Side-chain swaps in a minibinder against a tail fiber assembly protein

The target was a tail fiber assembly protein from Enterobacteriaceae, or possibly one domain of it. The site was a mostly helical, largely hydrophobic surface that also included a few charged side chains and a short stretch of loop.

Target sequence: MEDFKGTKGNWLYSKETGTIRGDGGLLAELLINGSEDDNGALMAAAPELLEALQLTEKAMAEGRNVTYPEWYGVINKARSAINKALGKE

Starting minibinder, 88 residues: MSEEIKKLAKKLKELIDELENTDLSGLSPDEKRFAHIMIEVAKILVKMADISLKGPFLPKIFKELLISFLKQAIRQLTSIIEEARAKS

The predicted pose of the binder on its target:
Amino acid sequence: MEDFKGTKGNWLYSKETGTIRGDGGLLAELLINGSEDDNGALMAAAPELLEALQLTEKAMAEGRNVTYPEWYGVINKARSAINKALGKE
Amino acid sequence: MSEEIKKLAKKLKELIDELENTDLSGLSPDEKRFAHIMIEVAKILVKMADISLKGPFLPKIFKELLISFLKQAIRQLTSIIEEARAKS
């Protein structure tokens, strides 16, 4: 599994401030363009999207050694990341 | 990179459709369950591809991994379809 070298932990977009924050504080401030909240939600979901993709790769490479509960765990994590990216969480 | 993601996602969408219309009756219960799981995984990868095409917001490593997994999913679904047809 490849190491993520960016800010660890979950990132959070704030509509109130137009900012993305992580474990160590401010990561980005979004330009106001009419889509900043959608752009911010997607950007804030980047760590979860990457993690979900890496877990999916691992499960696919292990194939039949992966139990069905483990498959559903990977699927649910991916769905959660997608929902965050789309502003549904 | 975006053109490759688009091409692979289109192919994967076609394979999802094809597998959903393939007679699985010749497969064992475990093989059928794996086929259904792989359909769900493939649908997720298509959604991630759609998200990735929204612009340069996601890191290059995400897009590189996504391309690799789209290719893997295409191989898996193709293999399942071929096996199901051979056993049908």

All structures and binding effects described here were computed, and none was measured. Each mutant was made from the incumbent, the best design up to that point, and compared with it. Swaps always refer to the binder.

The first mutant combined S52V in helix 2 with G55A in the following loop. Neither original residue had a steady contact with the target. Set against the starting design, its predicted binding was far superior, and it became the incumbent. Ala55 now lay against target Leu42, Val52 made no lasting contact, and binder Ile61 reached target Leu50. The added methyl at 55 may have extended the hydrophobic interface, although either swap could have helped by steadying the binder.

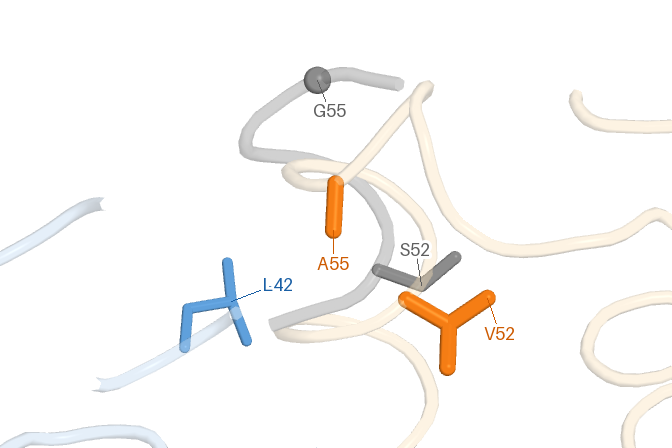
G55A and S52V with target Leu42, showing old side chains in gray, new ones in orange and target residues in blue. Here and below, any dashes link polar atoms that lie close in one sampled model; a bond that most other predictions lack is treated as absent in the text.

I61F replaced the helix 3 isoleucine resting on target Leu50. Once it was made, the modelled interaction was badly undermined. Phe61 still met Leu50, but packing shifted elsewhere, including losses between binder Glu40 and target Ile75 and Arg79. The ring was probably too bulky to fit without displacing the helices.

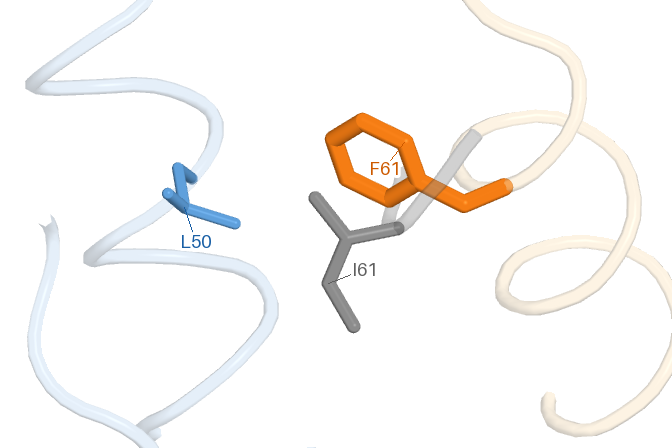
I61F beside target Leu50.

F34L and F62L removed two rings, the first touching target Gly63, Arg64 and Trp71, the second Ala46, Leu49, Leu50 and Leu53. This mutant was predicted to bind far less tightly than the incumbent. It could not be placed reliably on the target, so there were no new contacts to read. Lost hydrophobic coverage was a plausible cause.

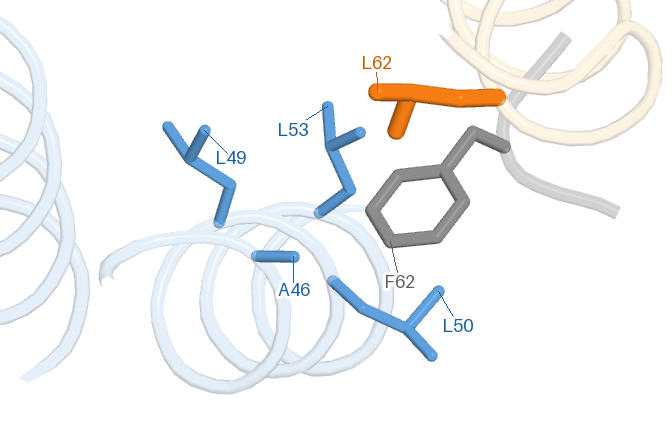
F62L with target Ala46, Leu49, Leu50 and Leu53.

I44N came with L66Y. Binder Ile44 had leaned on target Ile75, while Leu66 only grazed target Leu53. The computed effect on binding was strongly detrimental. Asn44 hydrogen-bonded to the Ile75 backbone and touched target Ala78 and Ile82, and Tyr66 found no steady partner. Burying an amide among nonpolar groups may have been costly, as may the extra bulk at 66.

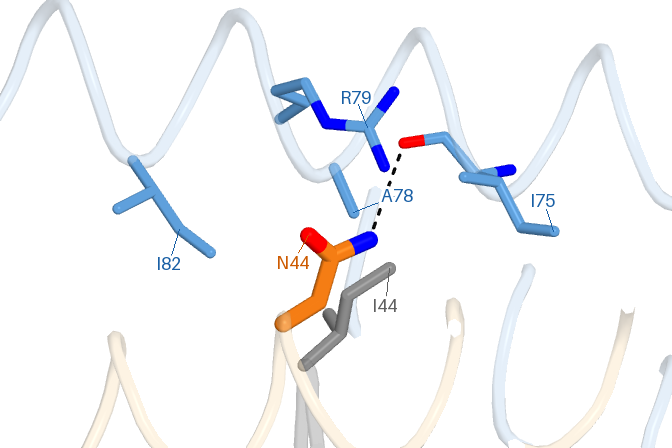
I44N with target Ile75, Ala78, Arg79 and Ile82.

R33E reversed the charge of a residue lying against target Tyr68, and the accompanying F57G deleted a ring that covered target Leu42 and Met43. Predicted binding moved sharply downward, and no trustworthy arrangement of the complex emerged. The charge reversal, the missing ring or a more flexible loop could each have been responsible.

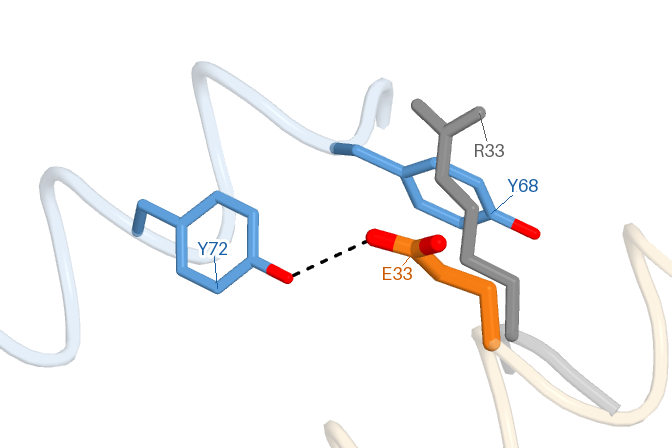
R33E near target Tyr68 and Tyr72.

I37W and I61N changed two isoleucines, one contacting target Tyr68 and Trp71, the other Leu50. Compared with the incumbent, modelled binding was far inferior, and the binder's position was uncertain. Tryptophan may have crowded the target's aromatic residues, or asparagine may have been too polar beside a leucine.

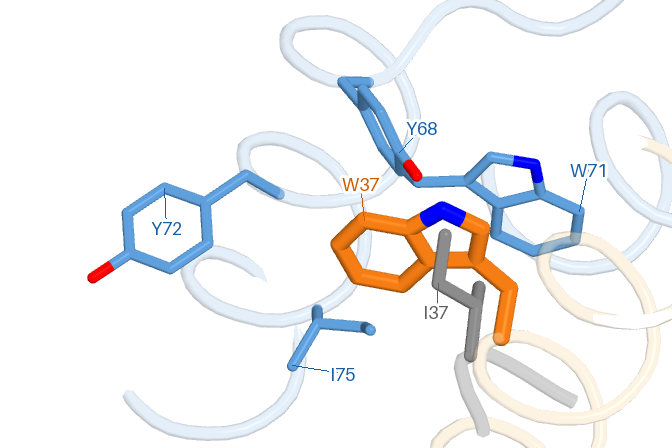
I37W with target Tyr68, Trp71, Tyr72 and Ile75.

I51F was paired with I61D. Binder Ile51 had sat against target Ile82, Ala85 and Leu86, and Ile61 against target Leu50. With both swaps made, the predicted interaction was severely weakened, leaving no dependable geometry. A larger side chain on one hydrophobic patch and a charge on another were both plausible liabilities.

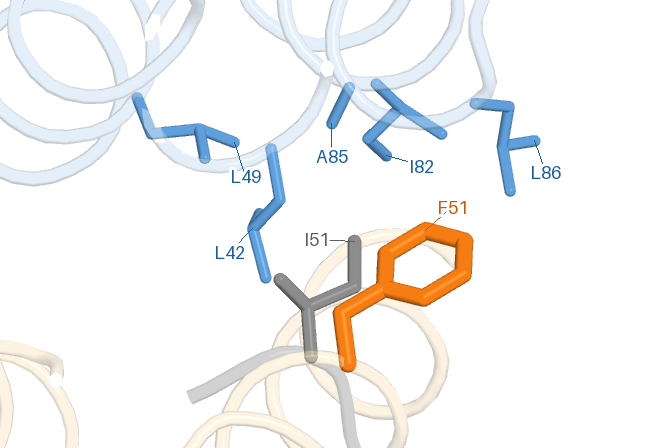
I51F among target Leu42, Leu49, Ile82, Ala85 and Leu86.

F69Y and E83K altered helix 3, where Phe69 touched target Thr56, Glu57 and Met60, and Glu83 formed a salt bridge with target Arg64. The mutant was expected to bind less tightly than the incumbent. Tyr69 gained hydrogen bonds to the target backbone at Leu53 and Glu57 but left Met60, and Lys83 had no stable contact. The new bonds apparently did not repay the changes in packing and charge, though neither swap could be singled out.

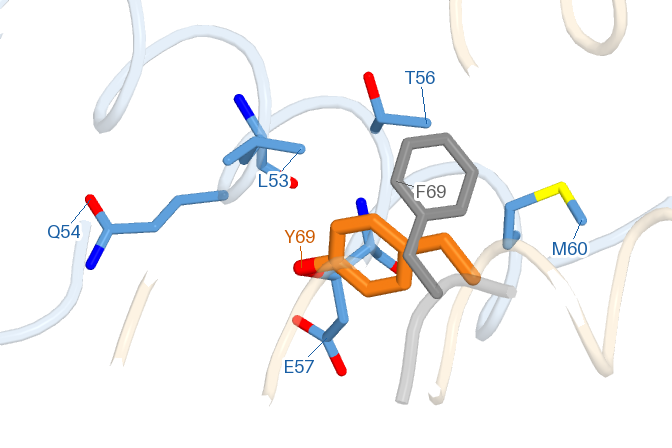
F69Y with target Leu53, Thr56, Glu57 and Met60.

L66A shortened the leucine that only brushed target Leu53. The predicted effect on binding was favorable, and this mutant became the incumbent. Ala66 had no steady target contact, but nearby binder Ser68 now met target Glu57. Removing bulk that contributed little may have let helix 3 settle more comfortably.

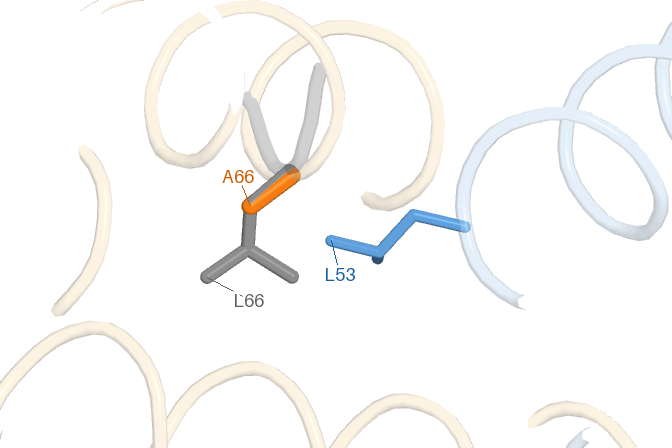
L66A near target Leu53.

F34Y and F57W enlarged two aromatics, the first against target Gly63, Arg64 and Trp71, the second against Leu42 and Met43. Computed binding moved downward relative to the incumbent. Both new rings kept the same partners, while binder Ile51 lost target Ala85. So small a change in contacts did not really explain the decline.

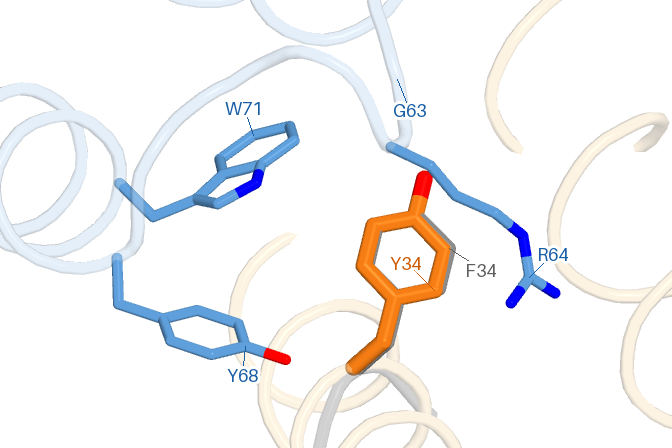
F34Y with target Gly63, Arg64, Tyr68 and Trp71.

I51F was then made alone, with the isoleucine now touching target Leu49, Ile82, Ala85 and Leu86. Set against the incumbent, its predicted binding was far inferior. Phe51 kept the last three partners and exchanged Leu49 for Leu42. Since both side chains are hydrophobic, the likely problem was shape, with a flat ring fitting less well than a compact branched chain.

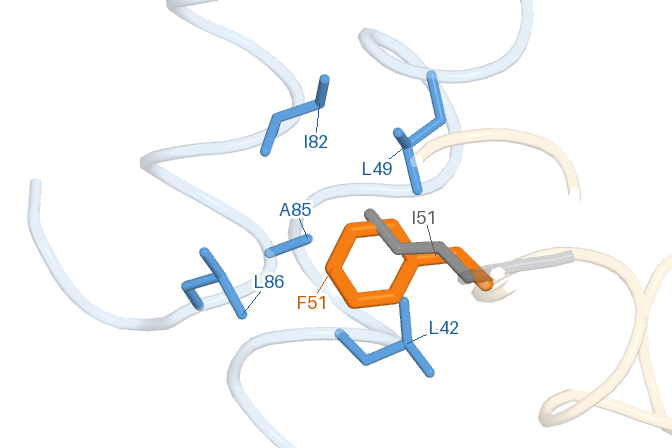
I51F with target Leu42, Leu49, Ile82, Ala85 and Leu86.

R33L and Q72R came together. Binder Arg33 lay along target Tyr68 and hydrogen-bonded to Tyr72, while binder Gln72 touched target Met60 and Ala61 and hydrogen-bonded to Glu57 and the Ala61 backbone. Once the swaps were made, the modelled interaction was undermined. Leu33 kept only Tyr68, and Arg72 retained its packing and formed a salt bridge with Glu57 but lost the backbone bond. Perhaps the new ion pair was worth less than the interactions given up.

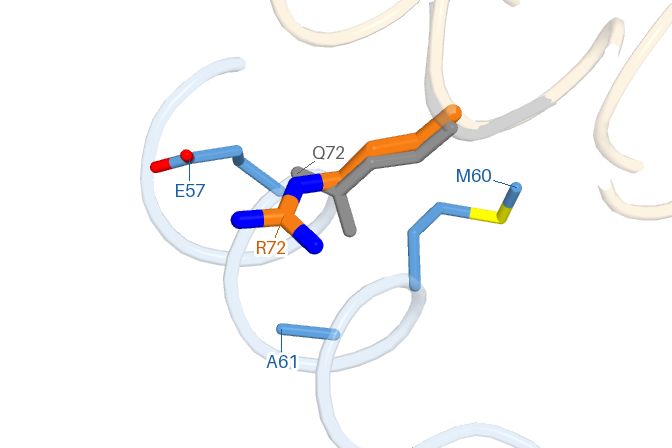
Q72R with target Glu57, Met60 and Ala61.

E40S was combined with Q76R. Binder Glu40 touched target Ile75 and formed a salt bridge with Arg79, while binder Gln76 rested on target Met60. This mutant was predicted to bind about as tightly as the incumbent and was not carried forward. Ser40 merely skimmed Ile75, whereas Arg76 added hydrogen bonds to the target backbone at Met60 and Ala61. Either the loss and gain cancelled, or neither mattered much.

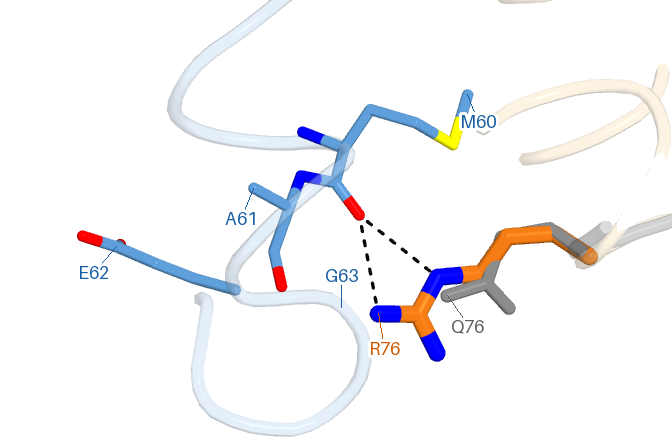
Q76R with target Met60, Ala61, Glu62 and Gly63.

L58V changed a loop leucine in marginal contact with target Ala46. The computed effect on binding was strongly detrimental. Val58 made no steady contact, and distant binder residues Asp30 and Arg33 lost hydrogen bonds to target Tyr68 and Tyr72. The local contact hardly accounted for this, so the leucine may have supported the loop's shape.

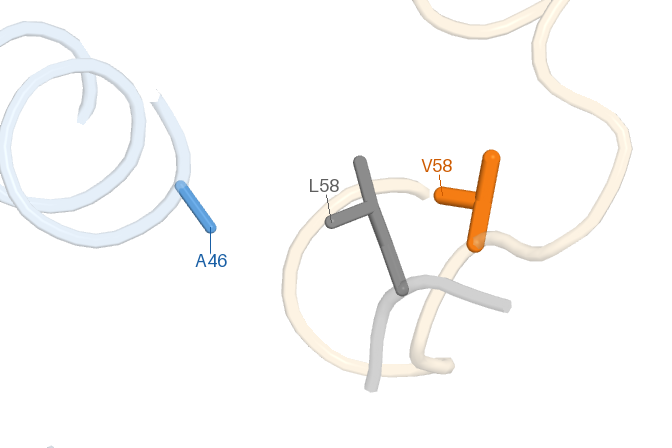
L58V near target Ala46.

F69E and Q72I followed. Binder Phe69 covered target Thr56, Glu57 and Met60, while binder Gln72 touched Met60 and hydrogen-bonded to target Glu57 and Ala61. Predicted binding moved upward, making this mutant the incumbent. Glu69 lay against target Leu53, Thr56 and Glu57 and hydrogen-bonded to the Glu57 backbone, and Ile72 kept only Met60. Binder Leu45, Met48 and Leu65 also found new partners. A nonpolar neighbor may have suited the methionine, or removing the ring may have eased packing, but the swaps were not separated.

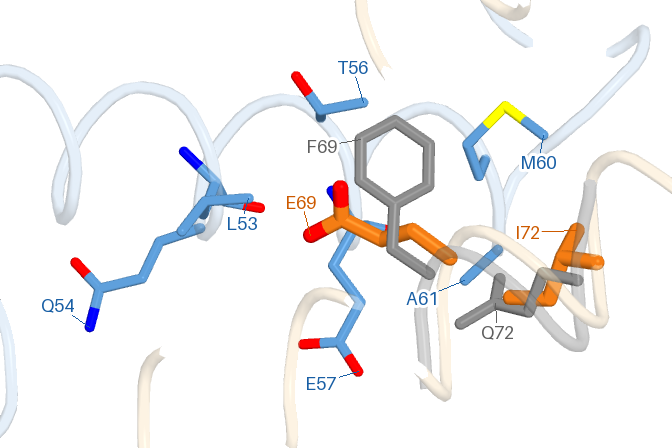
F69E and Q72I with target Leu53, Thr56, Glu57, Met60 and Ala61.

F34L, this time alone, removed the ring touching target Gly63, Arg64 and Trp71. Its modelled binding was indistinguishable from that of the incumbent, which stayed. Leu34 only brushed target Tyr68 and Trp71, and the salt bridge from binder Glu83 to Arg64 disappeared. Both ring and bridge therefore seemed dispensable here, which cast suspicion on F62L in the earlier pair, although the background had since changed.

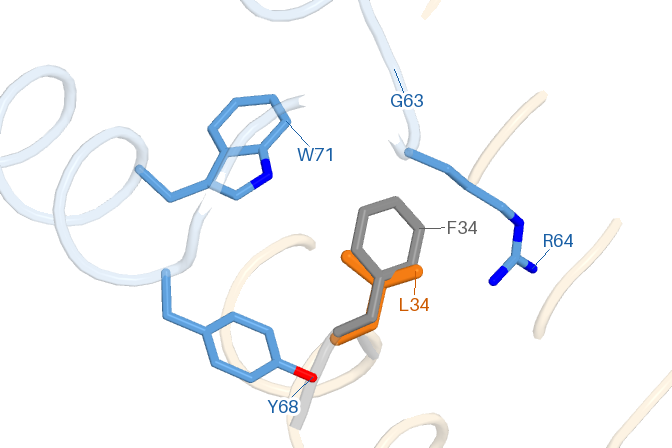
F34L with target Gly63, Arg64, Tyr68 and Trp71.

E69N replaced the glutamate lying against target Leu53, Thr56 and Glu57. With this swap made, the predicted interaction was preserved, and the incumbent was retained. Asn69 hydrogen-bonded to target Thr56 and to the backbone at Leu53 and Glu57, and it reached Met60. Negative charge was apparently unnecessary, since a neutral polar group served about as well.

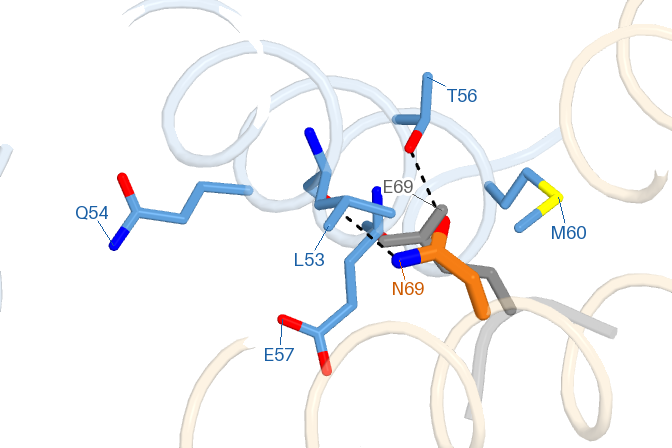
E69N with target Leu53, Thr56, Glu57 and Met60.

F34Y was paired with F62V. Binder Phe34 touched target Gly63, Arg64 and Trp71, and Phe62 spanned target Ala46, Leu49, Leu50 and Leu53. The mutant was expected to bind less tightly than the incumbent. Tyr34 kept only Arg64, and Val62 scarcely reached Leu50 and Leu53. Valine was probably too short for the leucine patch, though the tyrosine may have contributed.

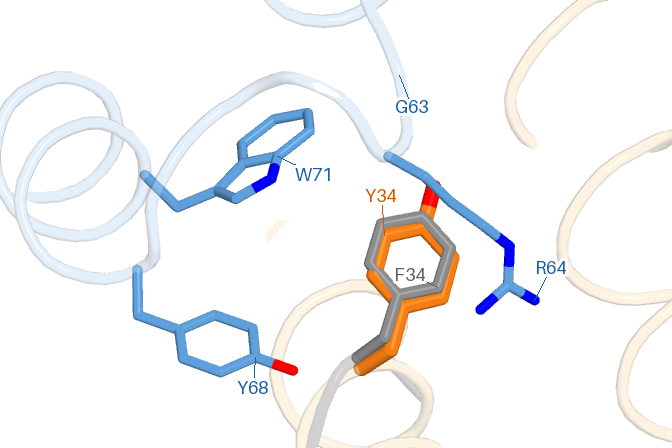
F34Y beside target Gly63, Arg64, Tyr68 and Trp71.

D30L came with I61V. Binder Asp30 hydrogen-bonded through its backbone to target Tyr68, and Ile61 rested on target Leu50. Computed binding moved neither up nor down, so the incumbent stood. Leu30 kept the backbone bond and added packing against Tyr68, Val61 only grazed Leu50, and binder Arg33 lost its bond to target Tyr72. Small gains and losses may have balanced.

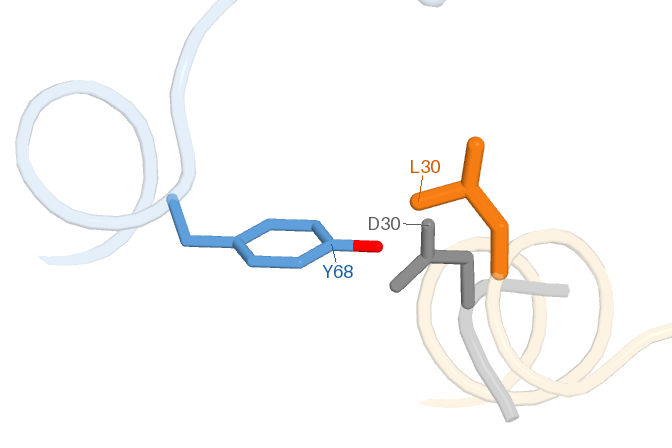
D30L beside target Tyr68.

The best design overall carried S52V, G55A, L66A, F69E and Q72I. It was predicted to bind far better than the start, and its interface was modelled with confidence.

Final sequence: MSEEIKKLAKKLKELIDELENTDLSGLSPDEKRFAHIMIEVAKILVKMADIVLKAPFLPKIFKELAISELKIAIRQLTSIIEEARAKS

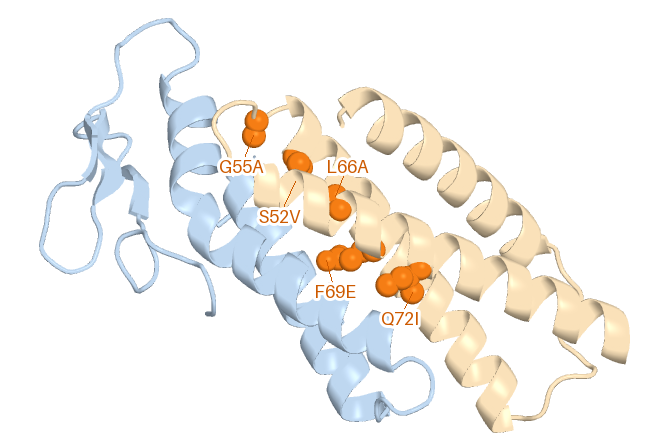
The whole final complex, with the target in pale blue, the binder in pale orange and side chains that differ from the start as orange spheres.

Against this target, the predictions favored a long hydrophobic face with closely fitted side chains. On binder helix 2, Ile37, Met38 and Val41 gathered around target Trp71, with Arg33 alongside target Tyr68, while binder Ile44, Met48 and Ile51 followed the target helix from Ile75 to Leu86. In the binder loop, Ala55 and Phe57 covered target Leu42, and position 58 preferred leucine to valine. On helix 3, the favored arrangement was a branched aliphatic residue at 61, phenylalanine at 62 over the target's leucines, a small residue at 66, and glutamate or asparagine at 69 together with isoleucine at 72 against target Met60. Binder position 34 tolerated leucine.

The predictions argued most directly against phenylalanine at binder positions 51 and 61 and valine at 58. Paired swaps suggested, less firmly, avoiding polar residues at 44 and 61, smaller residues at 62, greater bulk at 34 and 37, and replacement of Arg33 or Phe57. Overall, they favored a good steric fit more consistently than extra hydrogen bonds or salt bridges.